Engineer: Which surface of the target, dodecin, does this 88-residue minibinder cover?

Target: MTAVKIIKVLGTSTESWEDAAHEAVSEASKTVDNISGVEIRDHTAKVEDGSITEYKATVEVAFPVRDGS

Starting binder: SLHTPEEKMRAMLSALGLPPASLRQLAKHALEYIRAGRGSTVRFEKDGKVKTVVIYPDGTMIIRDENGNELLRVRASPEEIEEIIAML

Computed backbone of the complex, before any changes:
């Protein structure tokens, strides 16, 4: 039985929520190995001057961990 | 009452106060989730105030202002959402 750790990562994009989520996962992969699951928990858009200027996606990233040595 | 994809599209543009390109992104997102049988909530933040779009798996979409007041309720099939995307 393997314990799973979950972290929340916020990604942003000028293009889409899909790109924002991709950025979040890409950032998470810099600090964790063996990502086993991704769940997008939040979709937000910032609106300025009548248009969307930023898409934000908050993802929960799951990865297996072992007991520390 | 809203019957056609165009009527639904215009109502959503008005309720959200968004340009067509921005609604297109919301529509693409909604189509993805509805096809997957999943719900979603999307928040639009403007000047510190938030409008929410609650998307149900059956294609019902409810737009609320920052106080929770319902601004619009619309139901669209995946085919209708595809037509809306094509208009935008």
């Amino acid at each position: 039985m393997t314990a799973v750790k979950i972290i929340k990562v916020l990604g942003t994009s000028t293009e889409s929520w899909e790109d924002a989520a991709h950025e979040a996962v890409s950032e998470a992969s810099k600090t964790v190995d063996n990502i086993s699951g991704v769940e997008i928990r939040d979709h937000t858009a910032k609106v300025e001057d009548g248009s969307i200027t930023e898409y934000k996606a908050t993802v929960e990233v799951a990865f297996p961990v072992r007991d520390g040595s | 009452s809203l019957h056609t994809p165009e009527e639904k599209m215009r109502a959503m543009l008005s309720a959200l106060g968004l340009p067509p390109a921005s609604l297109r992104q919301l529509a693409k997102h909604a189509l993805e989730y509805i096809r997957a049988g999943r719900g979603s909530t999307v928040r639009f933040e403007k000047d510190g105030k938030v409008k929410t779009v609650v998307i149900y798996p059956d294609g019902t979409m409810i737009i609320r202002d920052e106080n929770g007041n319902e601004l619009l309720r619309v139901r669209a099939s995946p085919e209708e959402i595809e037509e809306i995307i094509a208009m935008l």

Analyst: It covers an exposed strand running through dodecin's Asp42 to Val47, the turn beyond it, and nearby Trp17, Ile52 and Tyr55. The binder's first strand pairs with that strand, while its second helix lies over the neighbouring side chains. Every structure and outcome here is computed, and none is measured.

Engineer: What does R43T do in the binder's first strand?

Analyst: Predicted affinity decreases. Arg43 forms a salt bridge with dodecin's Asp42 and backbone hydrogen bonds with its His43 and Ala45. Threonine suits strands but cannot supply the salt bridge, and the model no longer places the binder reliably.

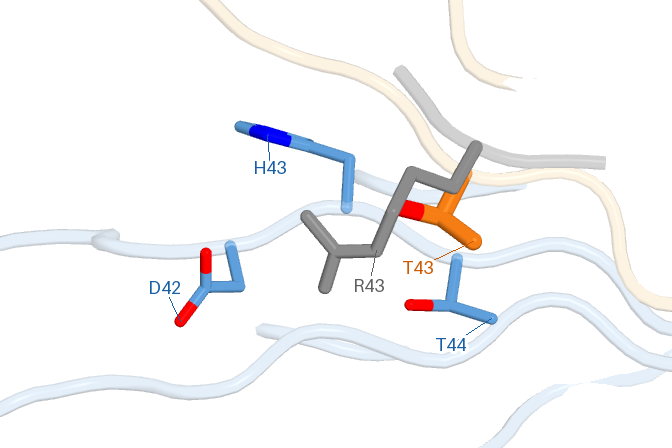
R43T beside dodecin's Asp42, His43 and Thr44, with the old side chain gray, the new one orange and target residues blue. Throughout, dashed lines are the polar contacts of just the one model drawn; the description keeps to bonds found in a majority of the models.

Engineer: And R43L?

Analyst: It gives a large predicted loss, again without a dependable complex. Both replacements remove the positive charge, suggesting that the pairing with dodecin's Asp42 matters.

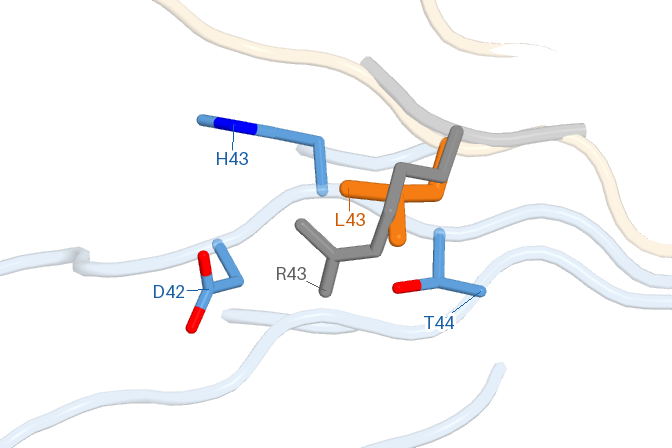
R43L near target residues Asp42, His43 and Thr44.

Engineer: What about K46R, further along that strand?

Analyst: This variant is predicted to bind more tightly and becomes the baseline. Lysine and arginine both rest against dodecin's Val47. Arginine's broader tip may cover it better, but no new contact explains the gain.

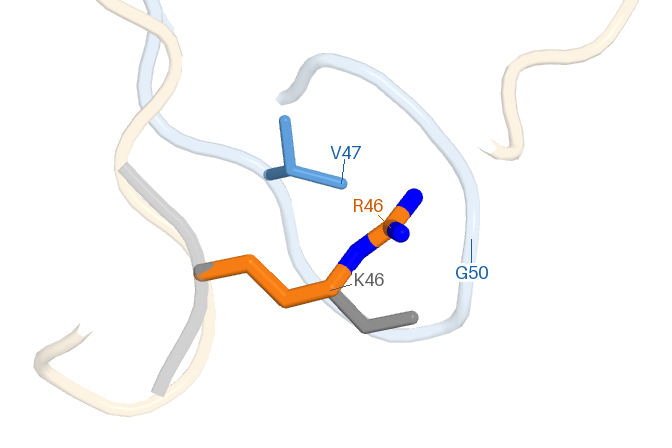
K46R with dodecin's Val47 and Gly50.

Engineer: How does F44W fare?

Analyst: Predicted affinity is far lower. The binder's Phe44 nestles among dodecin's Trp17, Ala45, Val47 and Ile52. With tryptophan the binding mode becomes uncertain, probably because the larger ring overfills this hydrophobic site.

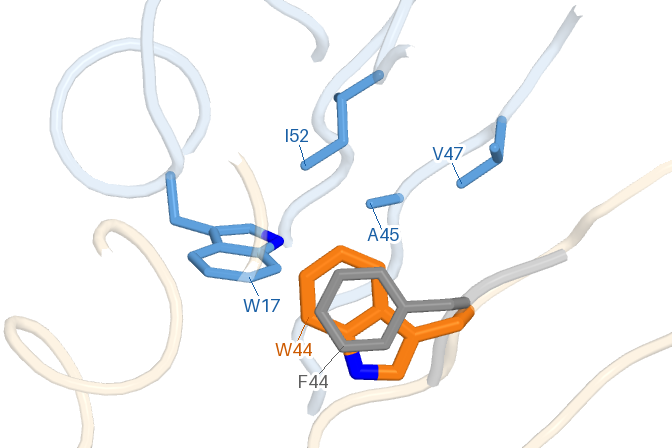
F44W among target residues Trp17, Ala45, Val47 and Ile52.

Engineer: And V42S, in the loop before the strand?

Analyst: The model makes it less likely to bind. Valine touches dodecin's Trp17 and His43, whereas serine keeps only Trp17. The binder's Leu18 picks up the target's Ile52, and Leu26 its Trp17, but a small polar residue may be a poor cover for the tryptophan ring.

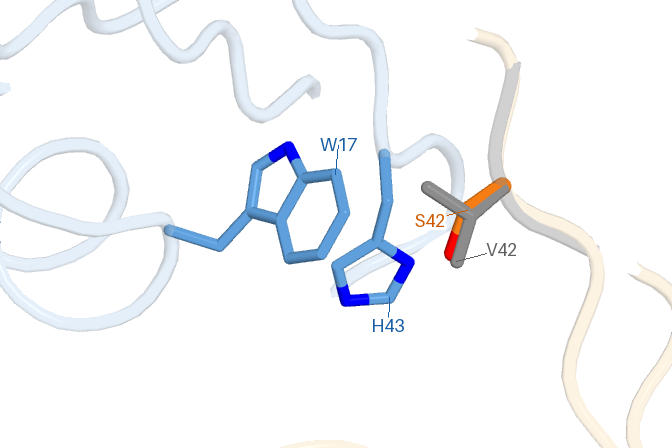
V42S beside dodecin's Trp17 and His43.

Engineer: What happens with L26K in the second helix?

Analyst: Predicted affinity drops sharply. The binder's Leu26 only grazes dodecin's Trp17, yet lysine leaves the complex poorly defined. Burying a charge in these hydrophobic surroundings is a plausible cause.

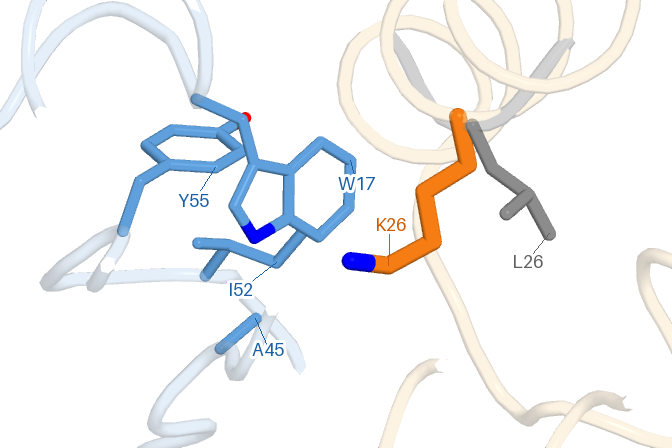
L26K laid onto the earlier design's pose, with dodecin's Trp17, Ala45, Ile52 and Tyr55.

Engineer: And S22Y in the same helix?

Analyst: The result is a large predicted loss. The binder's Ser22 sits against dodecin's Ile52, and with tyrosine no convincing arrangement emerges. There is probably too little room for a ring.

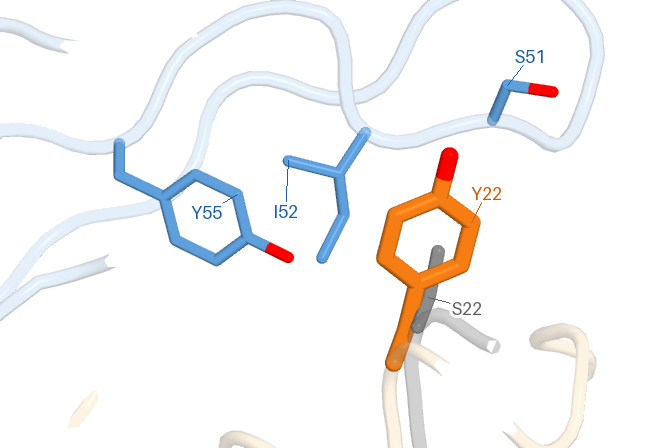
S22Y near target residues Ser51, Ile52 and Tyr55.

Engineer: What does R38K/E45Q do?

Analyst: Predicted affinity is about the same, so the baseline stays. Lysine in the binder's loop loses the salt bridge that Arg38 makes with dodecin's Glu39. Gln45, like glutamate, touches the target's Thr44 and bonds through its backbone to Ala45 and Val47. That salt bridge looks dispensable, unless the effects cancel.

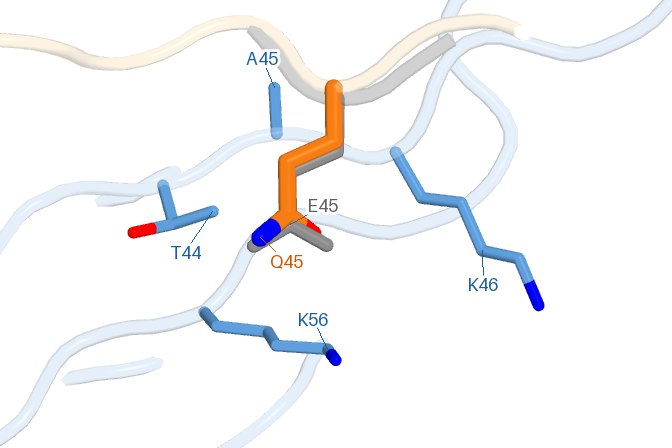
E45Q with dodecin's Thr44, Ala45, Lys46 and Lys56.

Engineer: And Q25E/V42P?

Analyst: The pair brings a predicted gain and is carried forward. The binder's Glu25 leans on dodecin's Tyr55 as glutamine does, and Pro42 keeps Trp17 but gives up His43. The binder's Leu26 now meets Trp17, while its Glu45 leaves Thr44. Proline may stiffen the loop while keeping it nonpolar, but neither replacement can be credited alone.

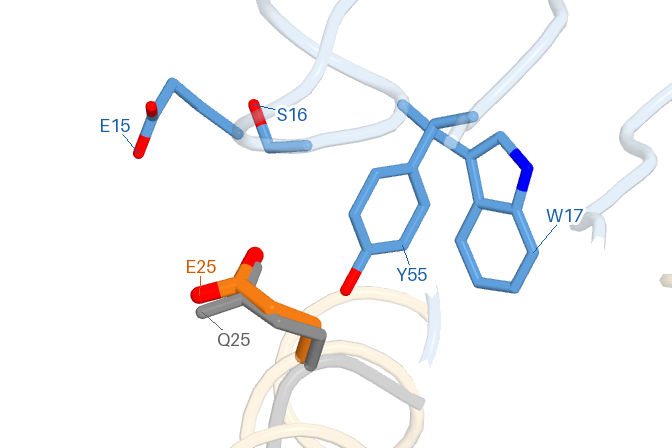
Q25E beside target residues Glu15, Ser16, Trp17 and Tyr55.

Engineer: How about P19L/P42E, both in loops?

Analyst: This variant is predicted to bind much more weakly, and its placement is unreliable. In the baseline, the binder's Pro19 touches dodecin's Ser51 and Pro42 its Trp17. A charge against the tryptophan or looser loops could be responsible, but the effects cannot be separated.

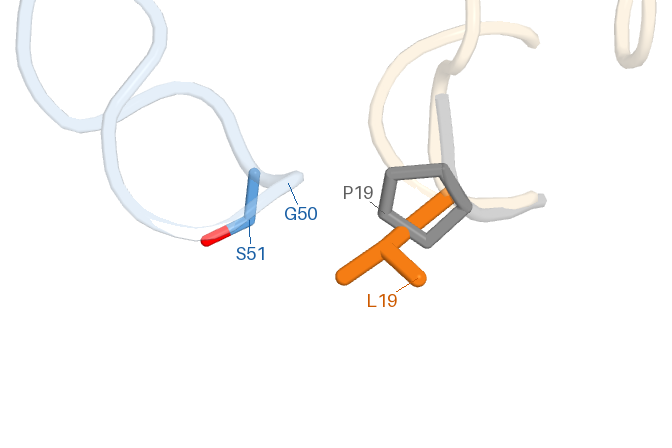
P19L laid onto the earlier design's pose, near dodecin's Gly50 and Ser51.

Engineer: What does E25F give?

Analyst: Predicted affinity decreases steeply. Phenylalanine keeps the contact with dodecin's Tyr55 and adds Ser16. However, the binder's Leu26 loses the target's Trp17, and its Glu32 comes close to the target's like-charged Glu18. The ring may nudge the helix out of position.

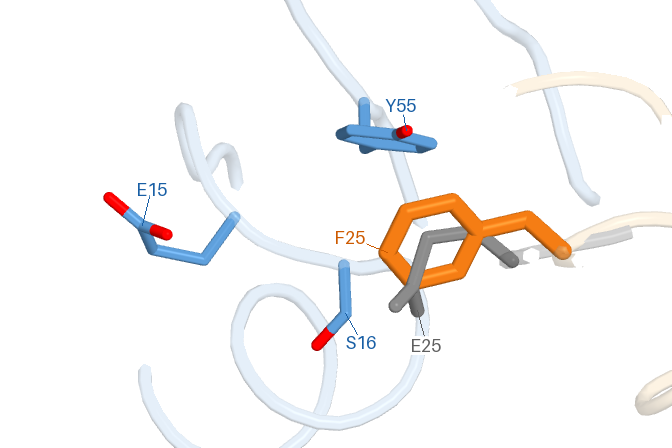
E25F with dodecin's Glu15, Ser16 and Tyr55.

Engineer: And E25R/R38E?

Analyst: By the model, it is less likely to bind. The binder's Arg25 still touches dodecin's Tyr55 and adds a hydrogen bond to the Glu15 backbone, while its Glu38 loses the salt bridge to the target's Glu39. Either charge reversal could be the cause.

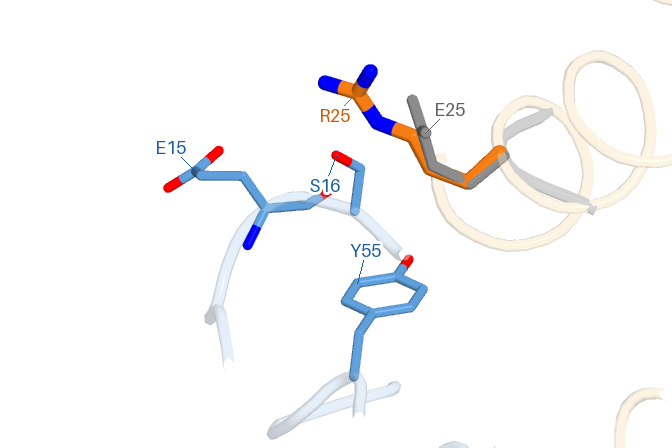
E25R near target residues Glu15, Ser16 and Tyr55.

Engineer: What about E45N?

Analyst: Predicted affinity is essentially unchanged, and the baseline stands. Asparagine retains the backbone bonds to dodecin's Ala45 and Val47. Nearby, the binder's Arg43 trades a hydrogen bond to the target's Thr44 for simple packing.

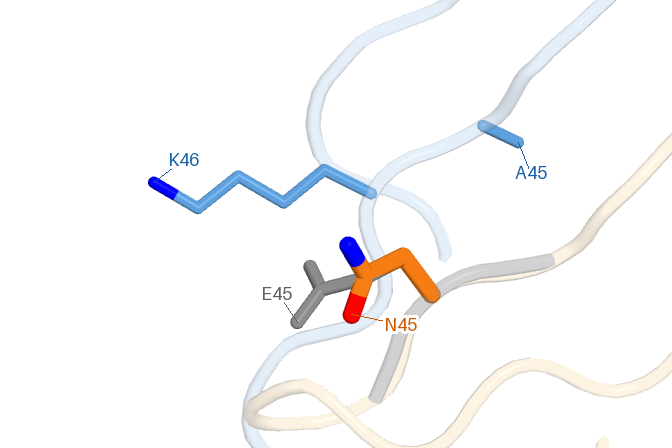
E45N beside dodecin's Ala45 and Lys46.

Engineer: How does E25P compare?

Analyst: It is predicted to bind more weakly. Proline still touches dodecin's Tyr55, so the contacts offer no explanation. Lacking a backbone amide hydrogen, it may disturb the binder's helix.

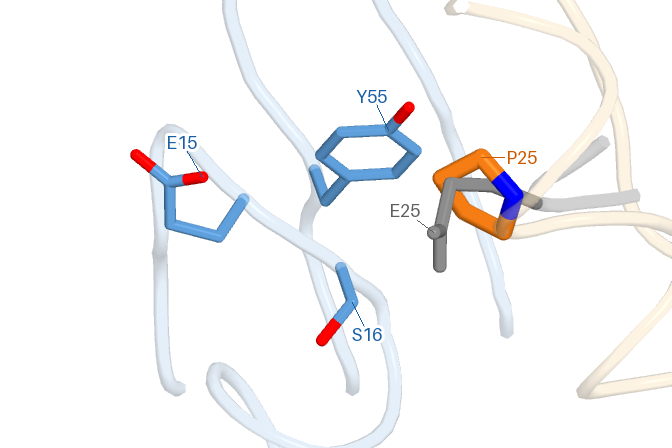
E25P with target residues Glu15, Ser16 and Tyr55.

Engineer: And E45D?

Analyst: The prediction hardly moves, so glutamate stays. The shorter acid makes the same backbone bonds to dodecin's Ala45 and Val47, which need no particular side-chain length.

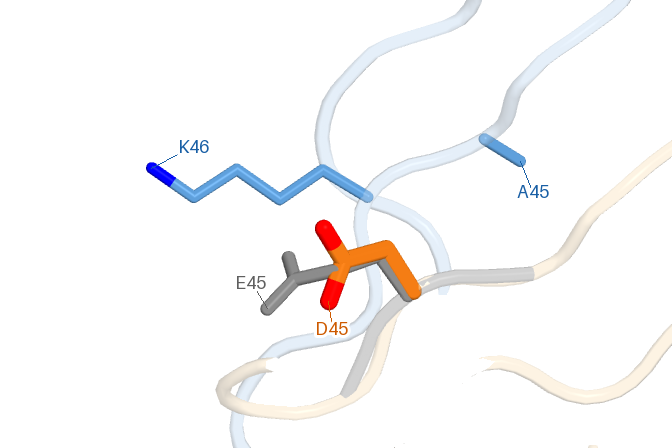
E45D near dodecin's Ala45 and Lys46.

Engineer: What does A76I do in the binder's fourth strand?

Analyst: Predicted affinity is much lower, and the model cannot settle on a complex. The binder's Ala76 has no lasting contact with dodecin, so the interface does not explain this. Isoleucine may crowd the binder's own fold.

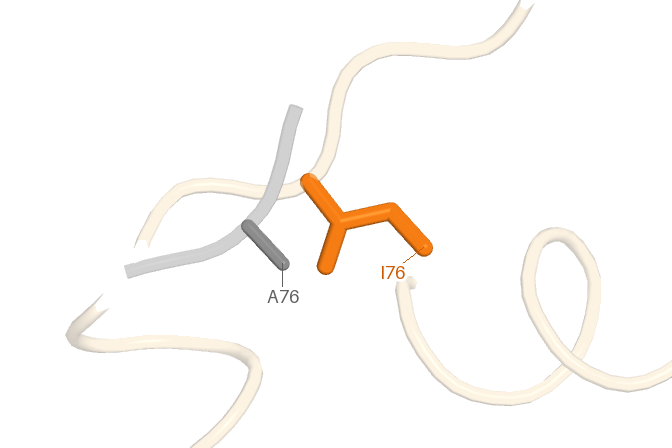
A76I, with no target residue close enough to be drawn.

Engineer: What about E45Q alone?

Analyst: Predicted binding stays level, and it is not adopted. Glutamine adds a touch on dodecin's Thr44 and preserves the backbone bonds to Ala45 and Val47. The charge here appears unimportant.

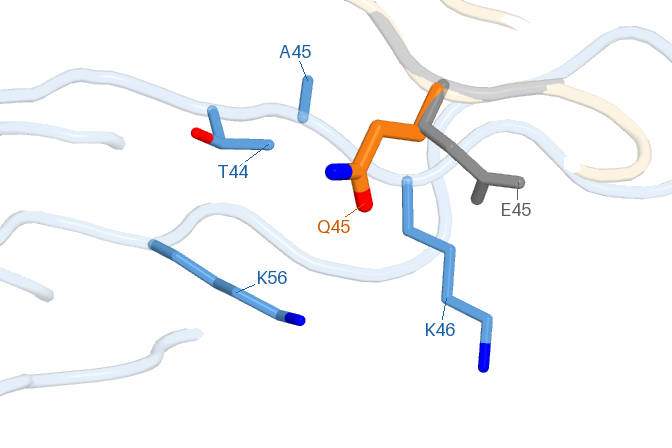
E45Q beside target residues Thr44, Ala45, Lys46 and Lys56.

Engineer: And P19R?

Analyst: Predicted affinity increases, making this the baseline. Proline rests on dodecin's Ser51. Arginine instead lies against Gly50, hydrogen-bonds to the Asp49 backbone, and forms a backbone-to-backbone bond with Gly50. It offers hydrogen-bond donors that proline lacks, which probably helps it grip this turn.

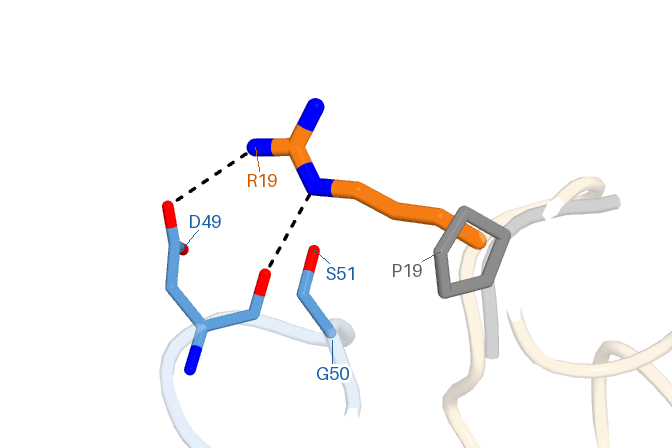
P19R with dodecin's Asp49, Gly50 and Ser51.

Engineer: What does E32R do in the second helix?

Analyst: There is no appreciable predicted change, so the baseline holds. The binder's Glu32 has no persistent target contact, whereas arginine reaches dodecin's Glu18 and forms a salt bridge. Exposure to water may make that pairing worth little.

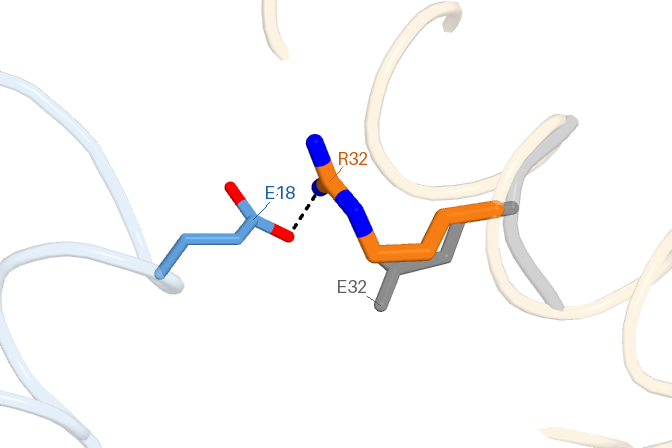
E32R beside dodecin's Glu18.

Engineer: Which design comes out best overall?

Analyst: The one carrying P19R/Q25E/V42P/K46R. It is predicted to bind much more tightly than the start, with a confidently modelled interface.

Final binder: SLHTPEEKMRAMLSALGLRPASLRELAKHALEYIRAGRGSTPRFERDGKVKTVVIYPDGTMIIRDENGNELLRVRASPEEIEEIIAML

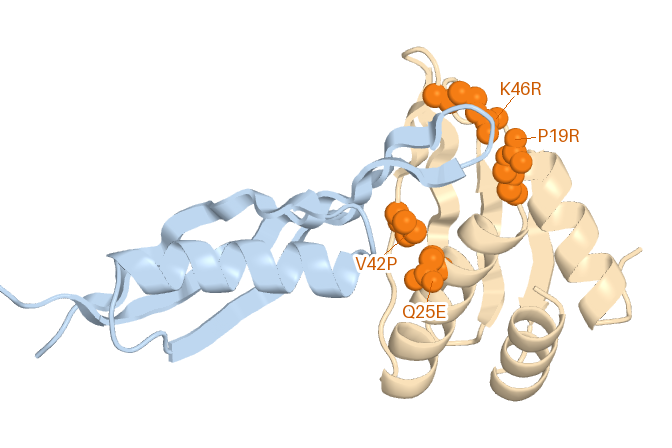
The whole final complex, with dodecin pale blue, the binder pale orange and the side chains that differ from the start as orange spheres.

Engineer: So what does dodecin want from a binder?

Analyst: The predictions favor a strand whose positions 43 and 45 pair with the backbone of dodecin's His43, Ala45 and Val47. On that binder strand, they favor Arg43 facing the target's Asp42, Phe44 in the hydrophobic site and Arg46 over Val47, while position 45 accepts varied polar side chains.

Around it, they favor nonpolar Leu26 and Pro42 on dodecin's Trp17, a small Ser22 against its Ile52, and Arg19 bonding to its turn. The binder's Glu25, adopted together with Pro42, lies on the target's Tyr55. Its Leu18, His29 and Tyr33 also contribute contacts but are not varied.

The predictions argue against extra bulk at binder positions 22, 44 and 76, phenylalanine or proline at 25, lysine at 26, serine at 42, and losing the charge at 43. Salt bridges from positions 32 and 38 appear to add little.